# Recognition of FAD synthase by a minibinder

The target was FAD synthase from Lactobacillaceae.

Target sequence: MQVINLDAHRLKMLAPQPPLVLALGFFDGVHQGHQRVIQTAKRIAKQRDLPLAVMTFNRHASQLFKSQTTFRYLNTVAQKSQHMAALQVDRLYITDFNHQFAGLTPTAFIKDYLVGLNAQVVVAGFDYTFGQGGTNGMRELAELGAPYFETVTVDRLANQQLKVSSTRIRGLIARGQIEQANDLLGYTYATQATFDPLTRTIQLANRQQQLPAAGDYRCWLVSANYRQAVILRVTTTLKIISPYQLPPETSVLDVDVQWQQRALQVVSSVSAQHQQSQYSKA

Starting binder sequence: MKSITLFSSDDVYIFLFSPDGNPSNPDYFVVVEKKDVKGNDEKLEKLAEELLSLARSKGPKEISVSIGDSSDDDDDLKFMKDYIRDNI

Co-folded model of the target and the binder:
């Protein structure tokens, strides 16, 4: 998979791109709904004998227009790129969501970014918006894009009558409902972190990545040469509270923390210290 | 057969509930602070009763109990294991 960073300057300096099928989205979490968009684009790309490309963004729009935001990502850019590679995407365009990009007219976005990348078919979810103020949807994309490319809208995906969305998944994780979040994602939620085997502590590599609510969680710690099931206690810190085997090296190492399940609360006659954070009034 | 595997670590007891008897694949688990029950036979007995009741409420009716690796030298954990075994 080729990864290409874009902004207005880089787009002008970019070599002519081949005719391609382009999937559009922020794709935070690459959840089952996002996977359906990309698989639809992949099917069309195979039928047309064209490369499959994805355009995504390096930041959420809320990060640009708010001086202080608590927005949390499901994936780092690296994790999102790994998911795209696993989906057999040929080209990943990571567009810089800056003030210049946010200020584009709908026609300027289409001309410069979609026509400029030589898109033959543009595929996006029903809720995709573009142009200044985010007021243009898939109807406007199809109308304005018709002289240049075909537009395909992918409908909403529901799982067990629940809408699959990044906002819902972030909410589930924030409430500690990890198993339900994993079901909507279609894979186990993972955070990038560093692990100190001597202090039994974990620190997020990206502080903007969504953590679950305070509580105790069964997790896998995974690196190239280390895989260990642990119970992580989430408070203001992340600490291993279970027995575990030390990695071959006792230095700090990079891990993925794969969040499997939350501890069940036992009846009120037995107090578990992690459960005290769930009693905001006690 | 549902298995209850009992672990002792630093400041906590950990109880894994596995429907296939495999402690590496629990359906659910419980964490209890040692300070809440340590050295108190009445509280340890009550906890053991609650764990057994929880195991009976979910999954297979047949229950086994064991102490996990590296936890064999915790007397309070052994007390709870023996209580659960005797009340299955």
């Amino acid at each position: 998979m080729q990864v290409i960073n874009l902004d207005a300057h880089r787009l002008k300096m970019l070599a002519p791109q081949p005719p391609l099928v382009l999937a559009l989205g922020f794709f935070d979490g690459v959840h089952q709904g996002h996977q359906r968009v990309i698989q639809t684009a992949k099917r069309i790309a195979k039928q047309r004998d064209l490369p499959l490309a994805v355009m995504t963004f390096n930041r959420h729009a809320s990060q640009l227009f708010k001086s202080q935001t608590t927005f949390r990502y499901l994936n780092t850019v690296a994790q999102k790129s790994q998911h795209m590679a696993a989906l057999q995407v040929d080209r990943l365009y990571i567009t810089d969501f800056n003030h210049q990009f946010a200020g584009l007219t709908p026609t300027a976005f289409i001309k410069d970014y979609l026509v400029g990348l030589n898109a033959q078919v543009v595929v996006a979810g029903f809720d995709y918006t573009f142009g200044q103020g985010g007021t243009n949807g898939m109807r406007e994309l199809a109308e304005l894009g018709a002289p240049y490319f075909e537009t395909v809208t992918v409908d909403r995906l529901a799982n067990q009558q629940l809408k699959v969305s990044s906002t819902r998944i972030r909410g589930l994780i924030a409430r500690g409902q990890i198993e339900q979040a994993n079901d909507l994602l279609g894979y186990t939620y993972a955070t990038q972190a560093t692990f100190d085997p001597l202090t039994r502590t974990i620190q997020l590599a990206n502080r903007q990545q969504q953590l679950p609510a305070a509580g105790d969680y069964r997790c896998w710690l995974v690196s190239a040469n280390y895989r260990q099931a642990v119970i992580l206690r989430v408070t203001t810190t992340l600490k291993i509270i279970s027995p575990y085997q030390l990695p071959p090296e006792t230095s700090v190492l990079d891990v993925d923390v794969q969040w499997q399940q939350r501890a069940l609360q036992v009846v009120s006659s037995v107090s578990a210290q992690h459960q005290q954070s769930q009693y905001s009034k006690a | 057969m549902k298995s209850i595997t009992l672990f002792s670590s630093d400041d906590v007891y950990i109880f894994l509930f596995s429907p296939d008897g495999n402690p590496s694949n629990p359906d659910y688990f419980v964490v209890v602070e040692k300070k809440d029950v340590k050295g108190n036979d009445e509280k340890l007995e009550k906890l053991a009763e609650e764990l057994l009741s929880l195991a009976r409420s979910k999954g297979p009716k047949e229950i086994s109990v064991s102490i996990g690796d590296s936890s064999d030298d915790d007397d309070d954990l052994k007390f709870m294991k023996d209580y659960i075994r005797d009340n299955i």

All structures and binding outcomes described here were predicted by computation, not measured.

## The central strands and their loops

With alanine in place of the binder's Ser8, predicted binding held steady. Both side chains, on the first strand, only grazed the target's Pro243, so the hydroxyl appeared dispensable. The starting design remained the parent, the best design so far and the basis for each new mutant.

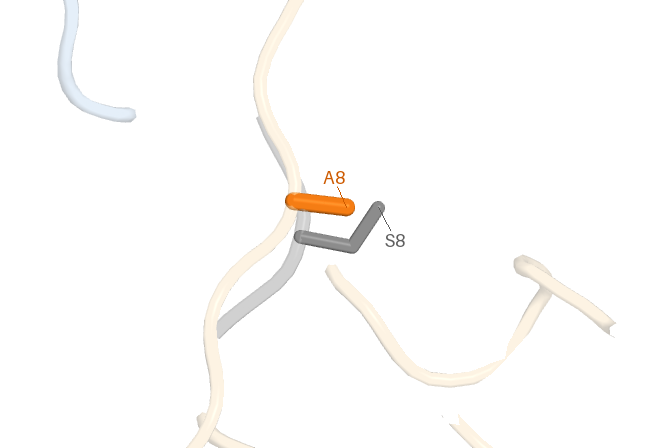
Alanine in place of Ser8, with the old side chain gray and the new one orange; target residues, blue in close-ups, are too distant to be drawn here. These views use one predicted model apiece and draw its polar contacts as dashes; the discussion ignores those that don't recur across predictions.

Tyrosine in place of Asp10, tryptophan in place of both Ile14 and Lys58, and threonine in place of Phe29 together strongly disfavored predicted binding. In the parent, Phe29 on the third strand lay against the target's Tyr217, Arg218, Ile231, Gln261, Arg262 and Ala263, while binder Asp10 formed a salt bridge with target Arg200. Losing the ring or the charge could have been costly, but the mutant had no reliable pose to confirm this.

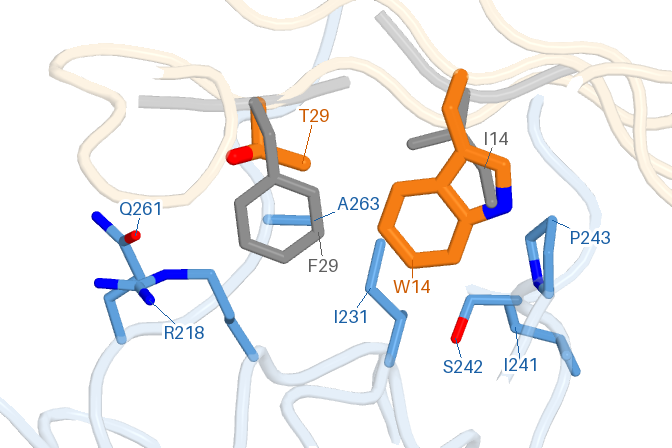
Threonine in place of Phe29 and tryptophan in place of Ile14, laid onto the parent's pose near target Arg218, Ile231 and Ser242.

There was reason to expect that isoleucine in place of Val12 made binding neither stronger nor weaker. This second-strand position still touched the target's Ile241. The binder shifted, and among other changes its Ser9 lost a hydrogen bond to the target's Ile241 backbone while its Pro26 gained a backbone hydrogen bond to target Gln261, perhaps an even exchange.

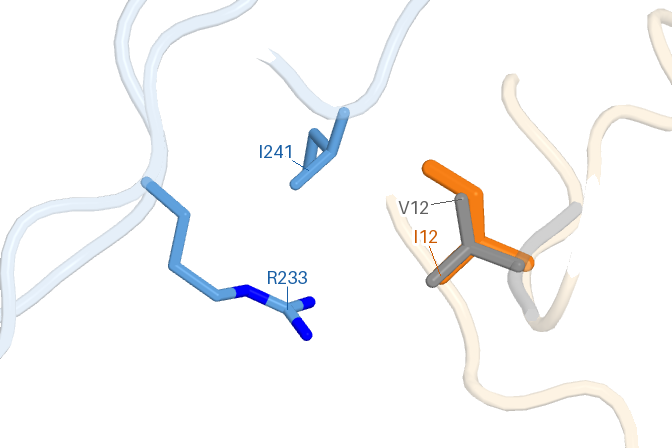
Isoleucine in place of Val12, beside target Arg233 and Ile241.

For the mutant with aspartate in place of Val12, the computed verdict was an equivalent binder. Nonpolar contact with the target's Ile241 gave way to a salt bridge with its Arg233, while the binder's Glu33 lost its own bridge to that arginine. One carboxylate had apparently stood in for another.

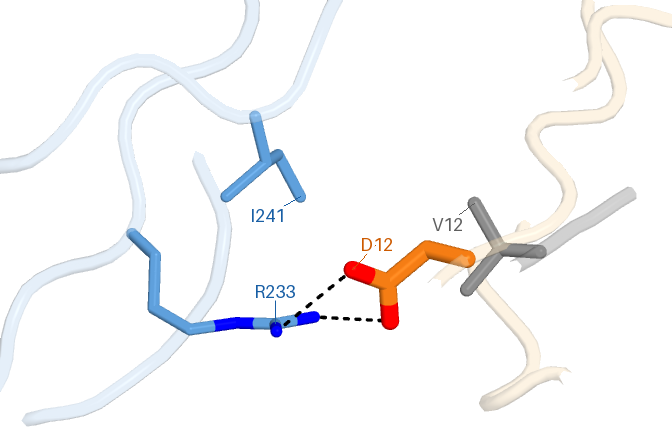
Aspartate in place of Val12, beside target Arg233 and Ile241.

The next mutant carried leucine in place of Pro26, tyrosine in place of Phe29, isoleucine in place of Val32 and alanine in place of Glu33. Its predicted affinity fell far below the parent's. Alanine could not keep the salt bridge to target Arg233, and tyrosine added a hydroxyl to a closely surrounded ring. Without a dependable pose, neither could be singled out.

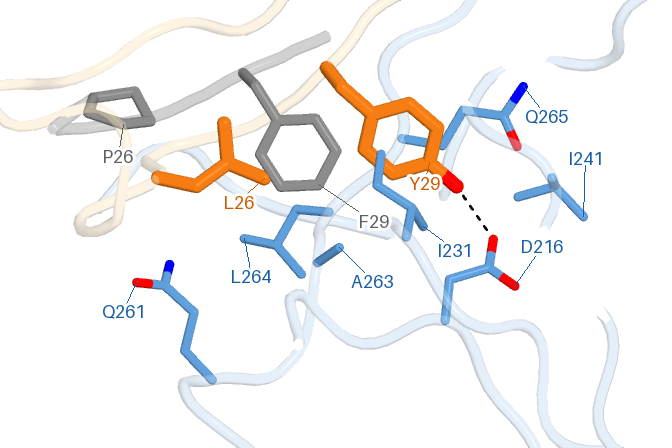
Tyrosine in place of Phe29 and leucine in place of Pro26, with target Ile231, Gln261 and Leu264.

## The helix and the third strand

With phenylalanine in place of Leu47, modelled binding stayed about the same. The leucine, on the binder's first helix, had made no lasting contact, whereas the ring reached the target's Val266 and Ser268. Binder Glu50 also gained a hydrogen bond to that serine, although binder Lys46 left target Ser269. The added contacts brought no clear benefit, and the edit was not kept.

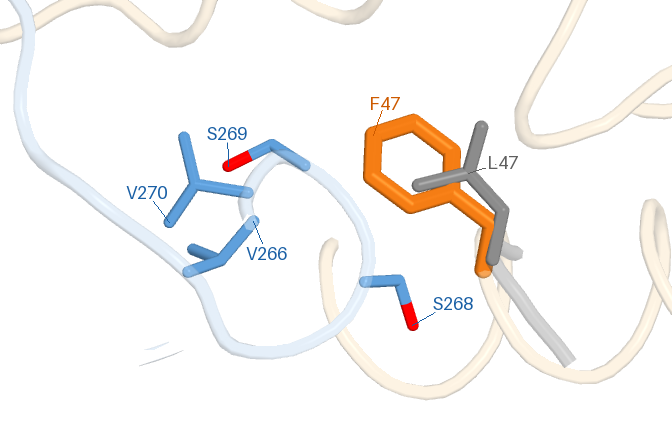
Phenylalanine in place of Leu47, near target Val266, Ser268 and Ser269.

Arginine in place of Asp27, on the third strand, had a neutral influence on predicted binding. Both residues made a backbone hydrogen bond to the target's Gln261. Such a bond need not depend on the side chain, which probably explained why reversing the charge was tolerated.

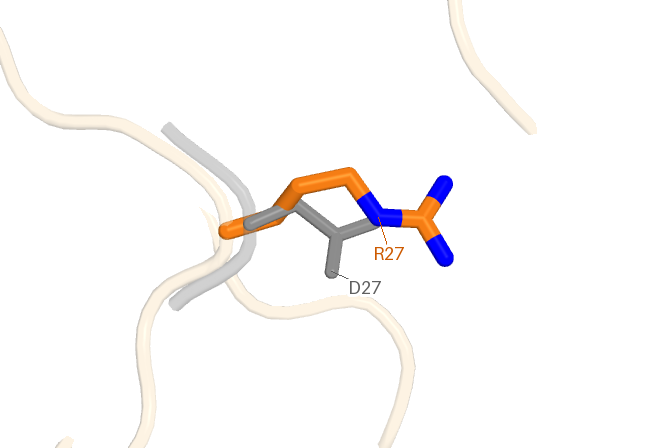
Arginine in place of Asp27, with no target residue close enough to be drawn.

Phenylalanine in place of Ser9, tryptophan in place of Val12, methionine in place of Asp27 and glutamate in place of Phe29 were together expected to make binding much weaker. No trustworthy pose emerged. A carboxylate was plausibly a poor substitute for the ring against the target's Ile231 and Ala263, and the two new aromatic residues may have crowded its Ile241.

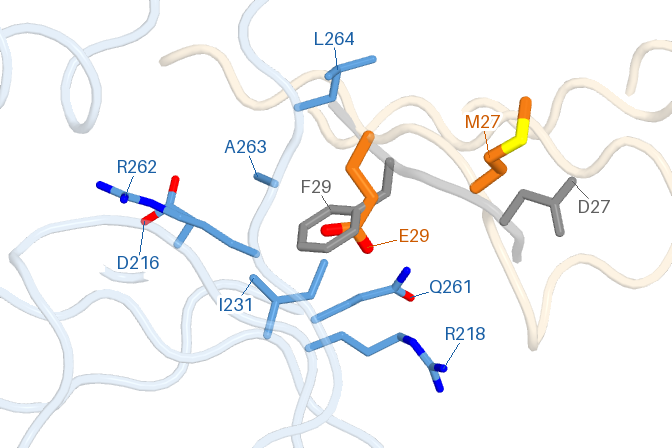
Glutamate in place of Phe29 and methionine in place of Asp27, laid onto the parent's pose near target Arg218, Ile231 and Gln261.

For threonine in place of Ser24, tyrosine in place of Asp27, leucine in place of Phe29 and isoleucine in place of Val31, the computed verdict was a severely impaired binder. In a shifted pose, binder Leu29 kept the backbone hydrogen bond with target Leu264 but no longer reached the target's Tyr217, Gln261 or Arg262. Binder Ile31 lacked valine's contact with target Ile241, while binder Thr24 gained a backbone hydrogen bond to target Arg218. Backbone bonding seemed unable to compensate for poorer packing, although no edit was isolated.

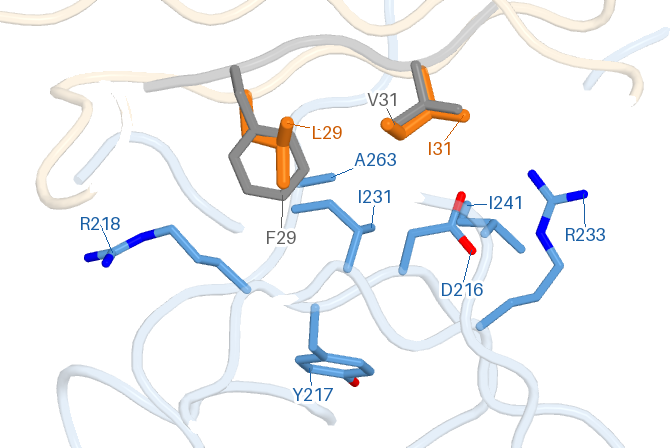
Leucine in place of Phe29 and isoleucine in place of Val31, with target Asp216, Tyr217, Arg218 and Ile231.

Another mutant combined glutamine in place of Asp27, arginine in place of Leu47, and tryptophan in place of both Phe29 and Lys58. Relative to the parent, its predicted affinity was greatly lowered. Tryptophan may have been too large for the site that held Phe29, but the mutant could not be placed with confidence and the cause stayed uncertain.

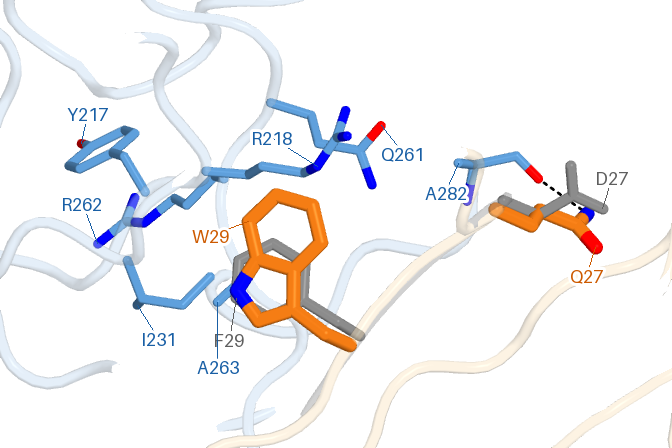
Tryptophan in place of Phe29 and glutamine in place of Asp27, with target Tyr217, Arg218, Ile231 and Gln261.

With isoleucine in place of Glu33, predicted binding weakened sharply. This lone edit removed the carboxylate that had paired with the target's Arg233 and left no reliable pose. The earlier Asp12 mutant had lost the same bridge harmlessly while supplying a replacement, which suggested that the arginine needed an acidic partner.

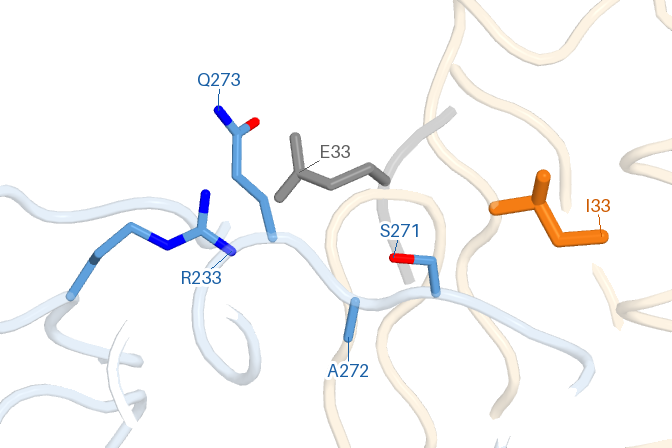
Isoleucine in place of Glu33, laid onto the parent's pose near target Arg233 and Ala272.

Tryptophan in place of Phe29, methionine in place of Val32, leucine in place of Glu33 and alanine in place of Asp36 heavily disfavored modelled binding. The pose was again uncertain. Losing the bridge to target Arg233 might have sufficed, so the result said little about tryptophan itself. The starting design was still the parent.

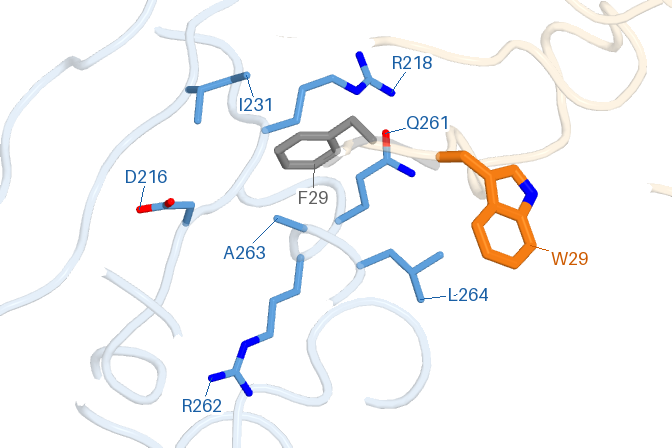
Tryptophan in place of Phe29, laid onto the parent's pose near target Arg218, Ile231 and Ala263.

## The loop after the first strand and the neighboring sheet

There was reason to expect that glutamate in place of Asp10 made binding stronger. The loop residue kept its salt bridge to the target's Arg200 and now also rested against that arginine and target Ile241, probably helped by the reach of its extra methylene group. The binder's Phe7 and Ser70 gained contact with target Pro243, while its Glu50 left target Val266. This mutant became the parent.

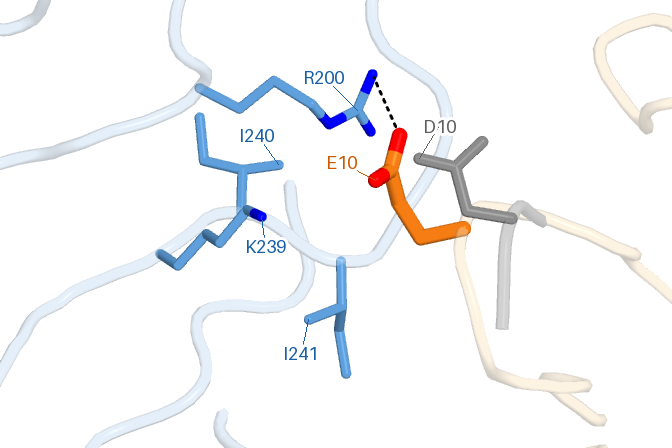
Glutamate in place of Asp10, beside target Arg200 and Ile241.

For glycine in place of Ser9, isoleucine in place of Glu10, aspartate in place of Ser24 and lysine in place of Ser53, the predicted verdict was a far poorer binder than the new parent. Isoleucine could not pair with the target's Arg200, and glycine may have loosened a loop that had lain along its Ile241, Ser242 and Pro243. No dependable pose was available to test either explanation.

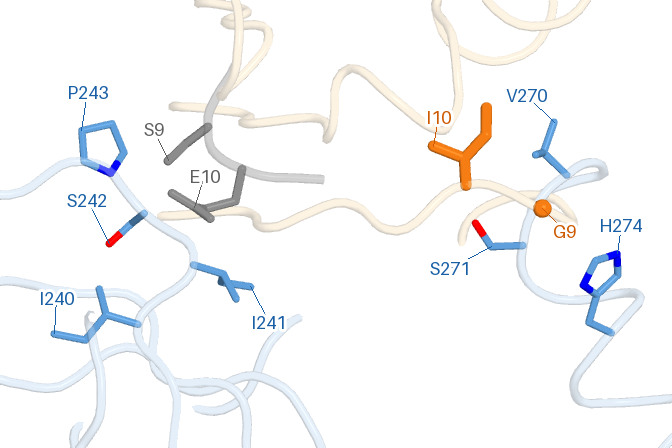
Glycine in place of Ser9 and isoleucine in place of Glu10, laid onto the parent's pose near target Ile241, Ser242 and Pro243.

A further mutant had tyrosine in place of Asn25, leucine in place of Tyr28, and aspartate in place of both Val31 and Glu33. Its computed affinity was much lower than the parent's. Binder Val31 had touched the target's Asp216, so an acid there risked repulsion, and the shorter Asp33 may have fallen short of target Arg233. With the pose unresolved, both remained conjectures.

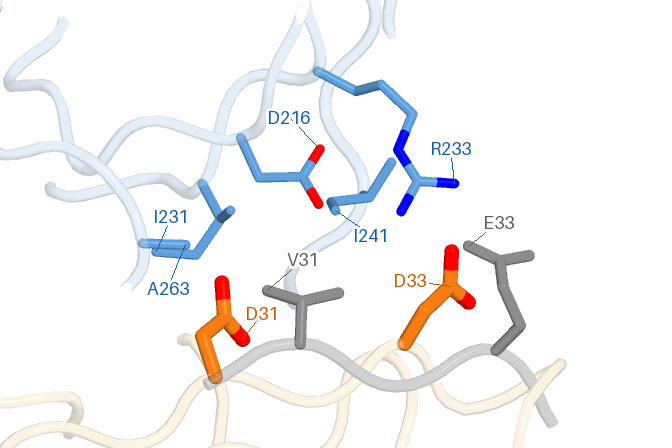
Aspartate in place of Val31 and Glu33, laid onto the parent's pose near target Asp216 and Arg233.

With leucine in place of Lys2, alanine in place of Ser9, tyrosine in place of Leu16 and aspartate in place of Lys61, predicted binding improved. Binder Ala9 kept contact with target Pro243 but gave up serine's contact with target Ser242 and its hydrogen bond to target Ile241. Binder Tyr16 only brushed target Ile231, and the other two positions made no steady contact before or after.

The binder shifted, bringing its Val32 against the target's Ser268 and Ser269, and its Leu47 against the same Ser268. Meanwhile binder Glu10 left target Ile241, and the binder's Lys46 and Glu50 lost contacts with target Ser269. The new seating may have accounted for the gain, but no single edit could be credited. All four were kept.

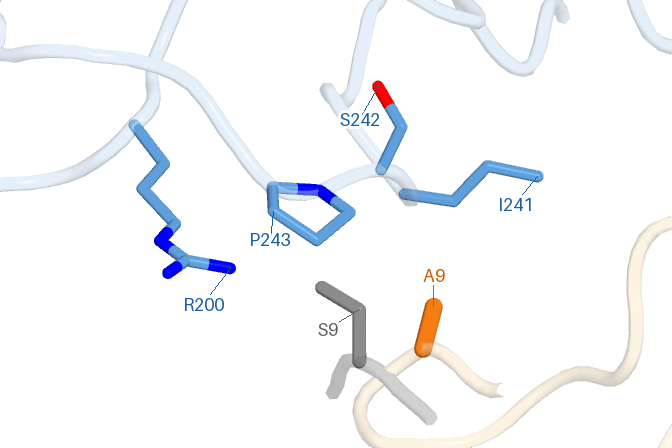
Alanine in place of Ser9, with target Ile241, Ser242 and Pro243.

## The interface as a whole

The best design by prediction carried Leu2, Ala9, Glu10, Tyr16 and Asp61, and its interface was modelled with confidence.

Final binder sequence: MLSITLFSAEDVYIFYFSPDGNPSNPDYFVVVEKKDVKGNDEKLEKLAEELLSLARSKGPDEISVSIGDSSDDDDDLKFMKDYIRDNI

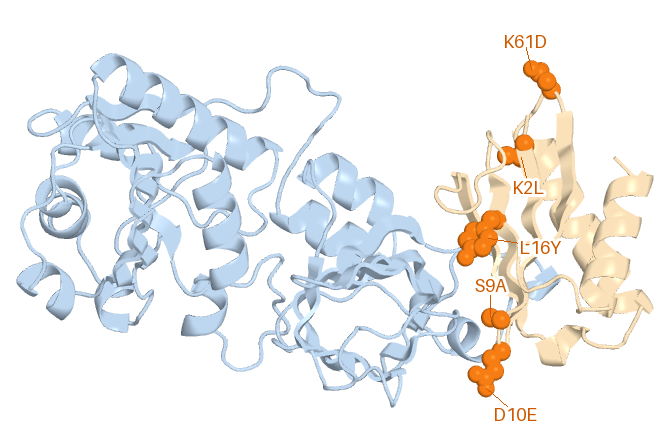
The whole final complex, with the target pale blue, the binder pale orange and side chains that differ from the start as orange spheres.

The predictions favored a binder whose third strand made backbone hydrogen bonds to the target's Gln261 and Leu264 and set Phe29 among the target's Tyr217, Arg218, Ile231 and Ala263. They also favored acidic partners for two target arginines: Glu33 for Arg233, with Asp12 an apparent alternative, and glutamate over aspartate at position 10 for Arg200. Largely nonpolar packing from the binder's Tyr28, Val30, Val32, Leu47 and Leu54 lined the target from Leu264 to Ser269.

Binder positions 8, 12, 27 and 47 tolerated the single edits tried, and position 9 did not require a hydroxyl. The clearest thing to avoid was leaving target Arg233 without a carboxylate. The predictions also argued against replacing Phe29, removing the acid at position 10 or placing an acid at position 31 beside target Asp216, although those changes were seen only alongside other edits.